# Editing a minibinder against a GrpE protein homolog

The target was a GrpE protein homolog from Dothideomycetes, possibly a single domain of it.

Target sequence: MTDKILMATLKKHGLERFDPSPELERFDPNVHEAVFQTPMPDKEDGVCFFTQQKGFLLNGRVLRAAKVGVVKNS

Starting minibinder: SLELIVKGFEIKMKKMLKKFKKAIEENDEKAVEKLYDAIVLEFVNFYEDIAPFLSEEAYKIAYDYAMELFKLYDEFKAKNQ

This is the structural model for those sequences.
């Protein structure tokens, strides 16, 4: 219960958690850190297909980049 | 252990809040914003470090420090509008 209150309070003050893999966001080195790459012919080259560690924004600034796996088809 | 994680967090947080208060007293906006980001990142790290322990007490300790941080920051931002 208190864990949700702490996170809700941080969110109210501008903290935003993001996860690029559910939407297969294109890799962006400004907000993502690629921790591995793998070929996946059924997916677009350069998308984030896996999130090892979610990222955080604070008031729109990157507080922590998301650690992701990225598709590399060539 | 949980006890060591919480004590480490409290020691670090007290140091950072002391620097934060000093930056506010000096009206050093750049230092205030830099320290604000660093302190919030410390909350994120602590939140993740204590998650396996499911400790309401540990989360409450962090919450109390968060309220102090936000009070100080909100007051600073209000003065510098």

All structures and outcomes here were predicted by computer, and none was measured in an experiment.

## Glutamate 48 to tyrosine

Changing glutamate 48 to tyrosine, in the binder's second helix, left predicted binding essentially unchanged. Glu48 had formed a salt bridge with the target's Arg64, whereas the ring lay against target Met7, Arg17 and Phe56. The new packing may have offset the lost charge pair. The starting design remained the parent sequence.

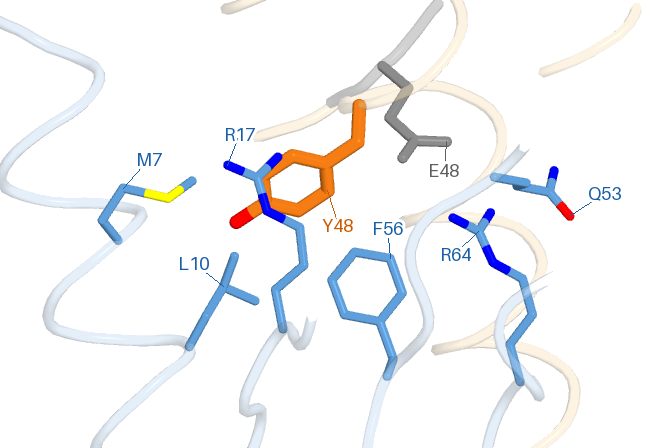
Glutamate 48 to tyrosine near target Met7, Arg17, Phe56 and Arg64, with the old side chain gray, the new one orange and target residues blue. In every panel, a dashed line is a polar contact in that particular model; a bond that most other predictions lack is treated as absent in the text.

## Lysine 12 to arginine and glutamate 56 to serine

With lysine 12 changed to arginine and glutamate 56 to serine, predicted affinity increased. Position 12, in the first helix, made no lasting target contact with either side chain. Glu56, in the third, had hydrogen-bonded to target Met1 and Thr2 but sat near the like charge of Asp3. Serine simply rested against Met1. Relief of repulsion was a plausible explanation, though neither edit was tried alone. This variant became the parent sequence.

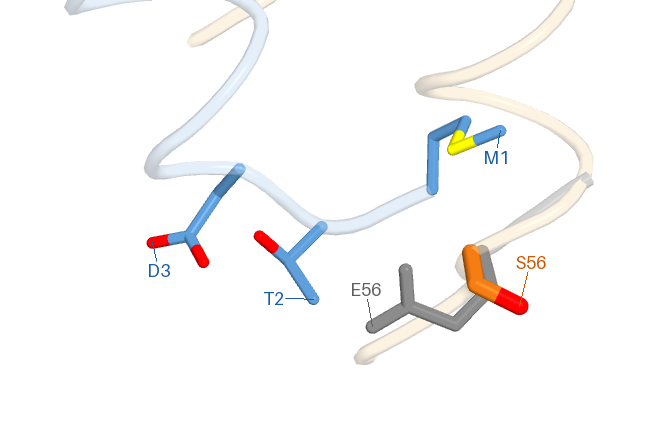
Glutamate 56 to serine beside target Met1, Thr2 and Asp3.

## Leucine 41 to tyrosine and methionine 67 to leucine

Pairing leucine 41 to tyrosine with methionine 67 to leucine was predicted to be deleterious. In the second helix, Tyr41 kept leucine's contacts with target Leu63 and Arg64. In the third, Leu67 lost methionine's faint touch on target Thr9. These small differences did not explain the decline, and the pair was dropped.

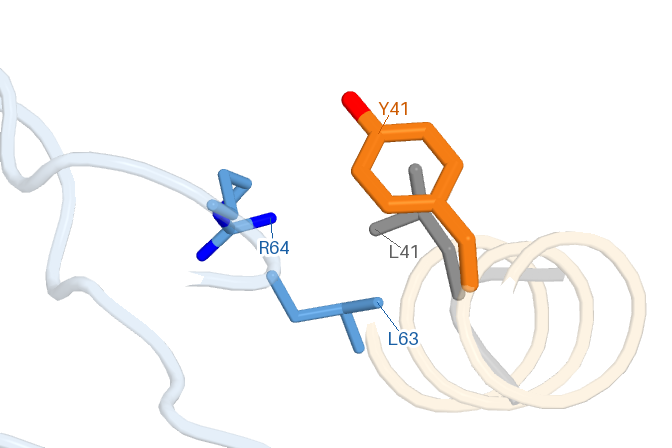
Leucine 41 to tyrosine beside target Leu63 and Arg64.

## Leucine 41 to glutamate and valine 44 to isoleucine

Predicted binding was reduced by leucine 41 to glutamate together with valine 44 to isoleucine. Ile44 met target Leu15 and Phe56, as valine had. Glu41 touched target Leu63 but lost Arg64, forming no salt bridge despite their opposite charges. A carboxylate may have suited this hydrophobic spot poorly, although either edit could have been responsible. Neither was kept.

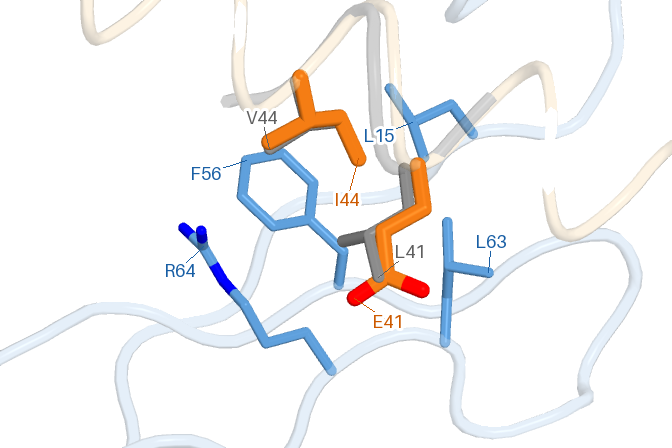
Leucine 41 to glutamate and valine 44 to isoleucine with target Leu15, Phe56, Leu63 and Arg64.

## Tyrosine 47 to serine

The edit of tyrosine 47 to serine was predicted to be neutral. This second-helix ring had packed against Asp3 and Met7 on the target's helix, while serine hydrogen-bonded to Asp3. The ring therefore seemed dispensable, but the parent sequence stayed as it was.

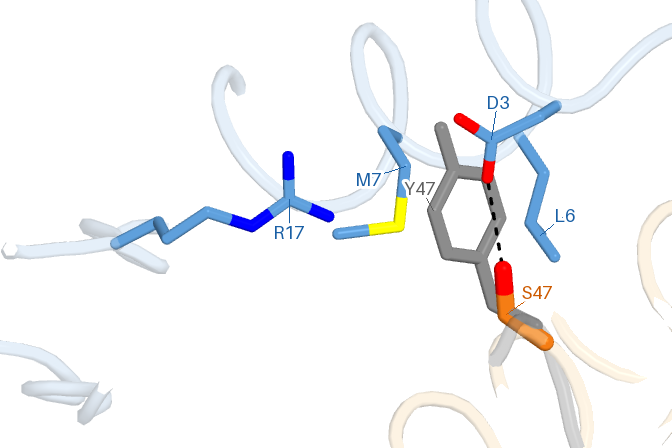
Tyrosine 47 to serine near target Asp3, Leu6 and Met7.

## Leucine 41 to isoleucine

Changing leucine 41 to isoleucine sharply decreased predicted affinity. Isoleucine retained target Leu63 but no longer reached Arg64. These side chains are equal in size and similarly hydrophobic, so shape probably mattered: isoleucine branches nearer the backbone, which alters its fit and suits a helix less well. Leucine stayed.

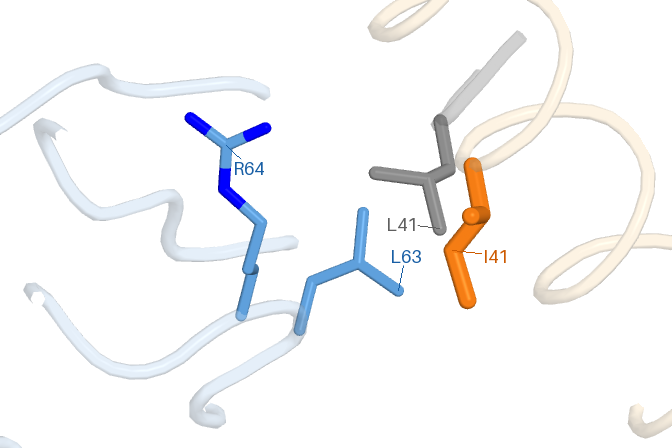
Leucine 41 to isoleucine beside target Leu63 and Arg64.

## Tyrosine 47 to phenylalanine and glutamate 48 to tyrosine

The variant combining tyrosine 47 to phenylalanine with glutamate 48 to tyrosine was inferior by the score. Phe47 kept target Met7 and exchanged Asp3 for Leu6. Tyr48 gave up the Arg64 salt bridge to lie against target Met7, Leu10 and Phe56. Tyr48 alone had been neutral in the starting design, so the cost may have come from Phe47, the adjacent rings or the changed parent sequence. Both edits were discarded.

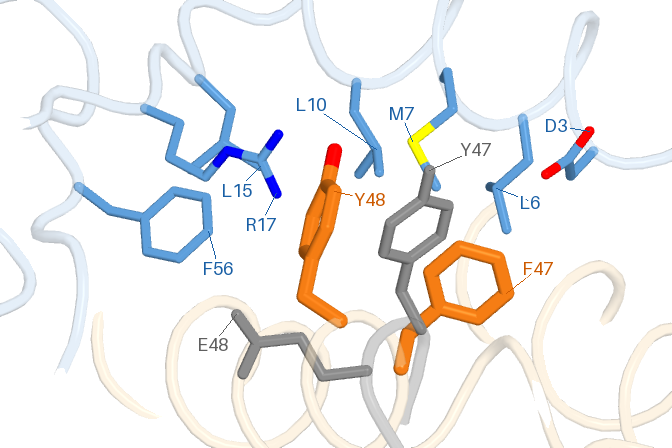
Tyrosine 47 to phenylalanine and glutamate 48 to tyrosine among target Asp3, Leu6, Met7, Leu10 and Phe56.

## Phenylalanine 70 to asparagine

Predicted binding was about the same after phenylalanine 70 was changed to asparagine. This third-helix ring had covered target Thr9, Leu10 and His13, while asparagine reached only His13. The binder's Asp74 gained a hydrogen bond to that histidine, perhaps compensating. The edit was not carried forward.

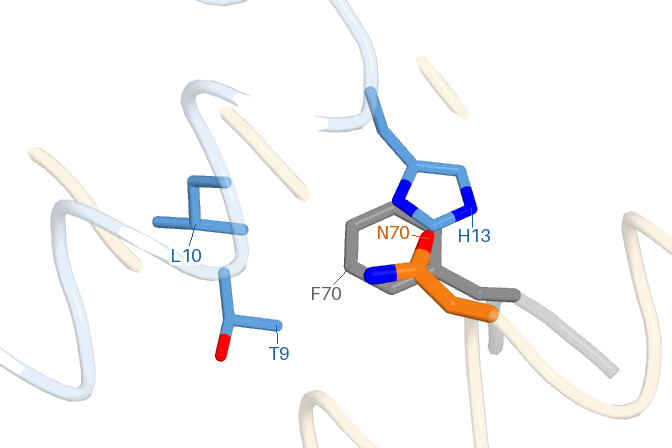
Phenylalanine 70 to asparagine near target Thr9, Leu10 and His13.

## Leucine 41 to glutamate and alanine 62 to leucine

Leucine 41 to glutamate, this time with alanine 62 to leucine, lowered predicted affinity. Glu41 again held target Leu63 and lost Arg64. Leu62, in the third helix, touched target Leu6 as alanine had. New hydrogen bonds appeared elsewhere, but the binder's Phe43, Tyr63 and Phe70 lost packing against the target's helix. The recurrence cast suspicion on Glu41 without isolating it, and the pair was rejected.

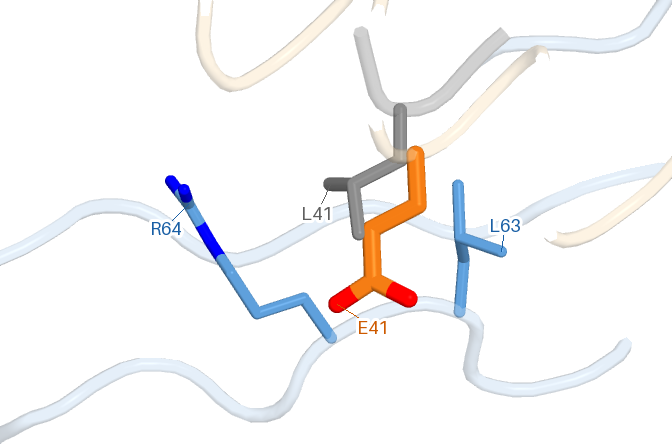
Leucine 41 to glutamate beside target Leu63 and Arg64.

## Phenylalanine 70 to glutamine

Changing phenylalanine 70 to glutamine reduced predicted binding. Like asparagine, glutamine lost target Thr9 and Leu10, kept His13, and came with the hydrogen bond from binder Asp74. The contacts thus did not explain why only the longer amide fared worse. Phenylalanine was retained.

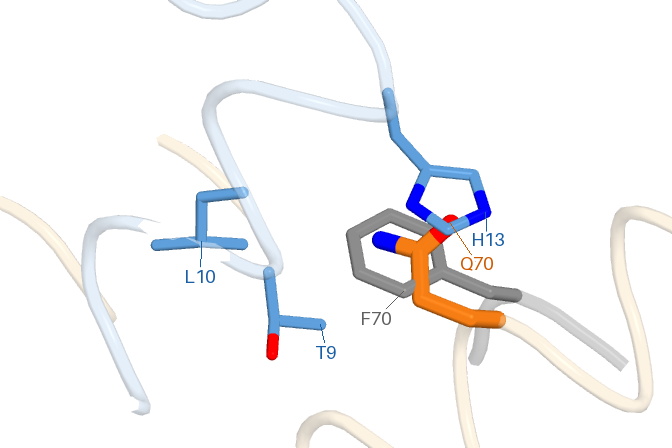
Phenylalanine 70 to glutamine near target Thr9, Leu10 and His13.

## Tyrosine 59 to histidine

Tyrosine 59 to histidine, in the third helix, was predicted to be deleterious. Tyrosine had rested on target Thr2 and Asp3. Histidine lay against Met1 and Asp3, and the binder's Ala62 lost target Leu6. The smaller, more polar ring may have covered the start of the target's helix less well, and it was not adopted.

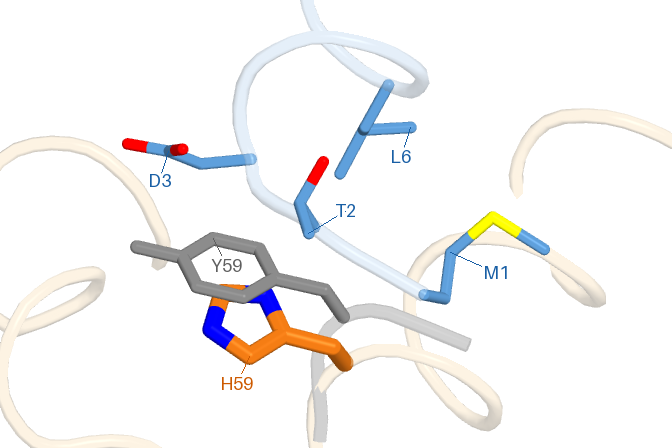
Tyrosine 59 to histidine near target Met1, Thr2, Asp3 and Leu6.

## Alanine 66 to glutamate

Predicted affinity decreased when alanine 66 was changed to glutamate. This third-helix alanine had only grazed target Leu6, whereas glutamate pressed against Leu6, Thr9 and Leu10, and neighbouring contacts rearranged. Placing an unpaired charge among leucines probably cost more than the added contact returned. Alanine stayed.

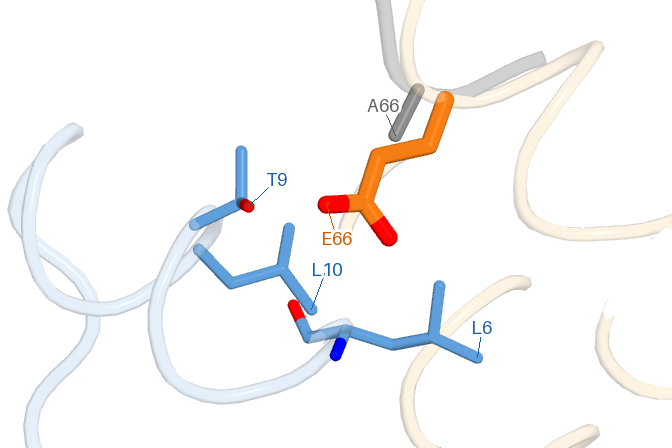
Alanine 66 to glutamate against target Leu6, Thr9 and Leu10.

## Phenylalanine 43 to isoleucine

Changing phenylalanine 43 to isoleucine, in the second helix, improved predicted binding. Both side chains touched target Leu10, but contacts shifted around them. The binder's Glu48 gained a salt bridge with target Arg17 and its Tyr59 reached target Met1, while binder Ala62, Tyr63 and Phe70 lost some packing. The smaller hydrophobic side chain may have let the helices settle together more comfortably. This variant became the parent sequence.

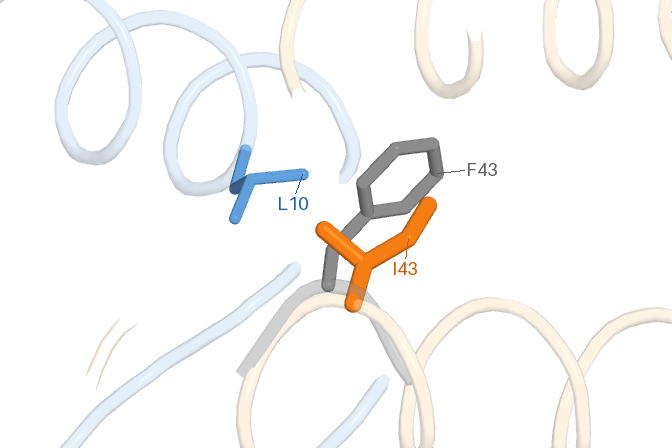
Phenylalanine 43 to isoleucine beside target Leu10.

## Leucine 35 to tyrosine and aspartate 37 to serine

Together, leucine 35 to tyrosine and aspartate 37 to serine were predicted to be neutral. Both lay in the second helix, where position 35 had no persistent target contact before or after. Asp37 had paired with target Arg61 and leaned on Leu63, while serine merely brushed Leu58 and Leu63. The salt bridge appeared expendable, but neither edit was kept.

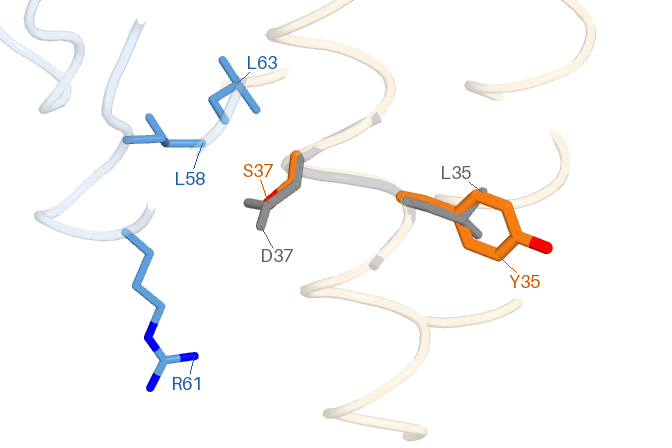
Leucine 35 to tyrosine and aspartate 37 to serine with target Leu58, Arg61 and Leu63.

## Tyrosine 47 to serine and lysine 79 to alanine

Tyrosine 47 to serine with lysine 79 to alanine left predicted affinity essentially level. Serine only skimmed target Asp3, Leu6 and Met7, where the ring had packed. Position 79, in the third helix, had no stable target contact either way. Binder Ile43 also lost target Leu10, and binder Glu48 lost target Arg17, with no evident net cost. The parent sequence stood.

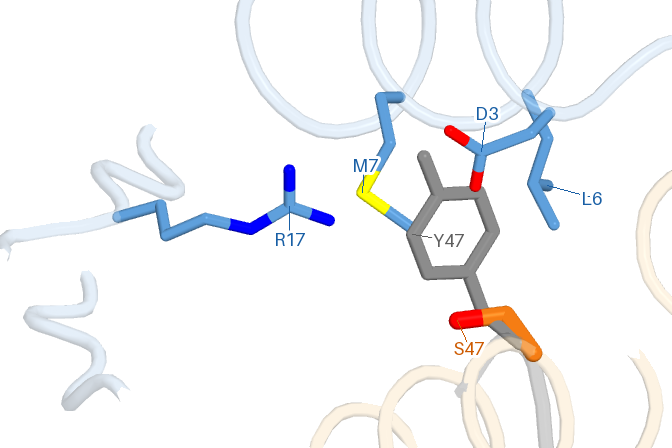
Tyrosine 47 to serine near target Asp3, Leu6, Met7 and Arg17.

## Aspartate 37 to serine

On its own, aspartate 37 to serine left predicted binding unchanged. The salt bridge to target Arg61 disappeared again, as did that between binder Glu48 and target Arg17. Such pairs can contribute little when water competes for their charges, which may have applied here. The edit was not retained.

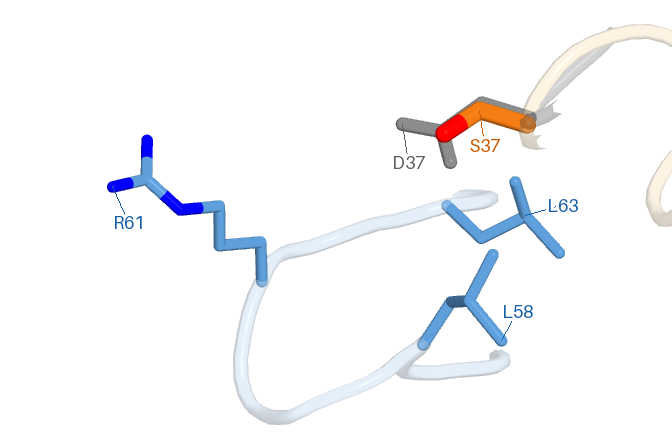
Aspartate 37 to serine near target Leu58, Arg61 and Leu63.

## The resulting design

The best design carried lysine 12 to arginine, glutamate 56 to serine and phenylalanine 43 to isoleucine. It was far superior to the starting design by the score, and its interface was predicted with confidence.

Final sequence: SLELIVKGFEIRMKKMLKKFKKAIEENDEKAVEKLYDAIVLEIVNFYEDIAPFLSSEAYKIAYDYAMELFKLYDEFKAKNQ

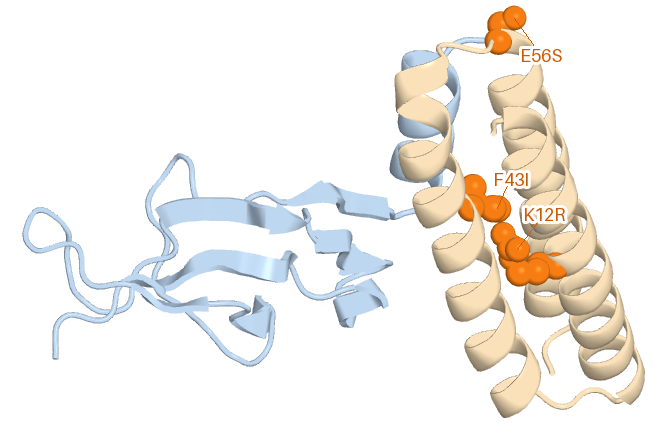
The final complex, with the target pale blue, the binder pale orange and side chains that differ from the start as orange spheres.

## What the predictions favored for this target

The binder's second helix laid Tyr36, Val40, Leu41 and Val44 across target strand residues Leu15, Phe56, Leu58 and Leu63, while its Asn45 and Glu48 made polar contacts with target Arg64. The predictions favored leucine at 41: every variant replacing it fared worse, and isoleucine did so markedly.

Against the target's helix, they favored isoleucine over phenylalanine at binder position 43, tyrosine over histidine at 59, and alanine over glutamate at 66. Position 70 accepted phenylalanine or asparagine, but not glutamine. Serine was tolerated at 37 and 47, suggesting that neither the salt bridge nor the ring there was essential.

The predictions argued against placing an unpaired charge beside target Leu6 and Leu10 and, more tentatively, against acidic side chains at binder position 41 or at 56, near target Asp3.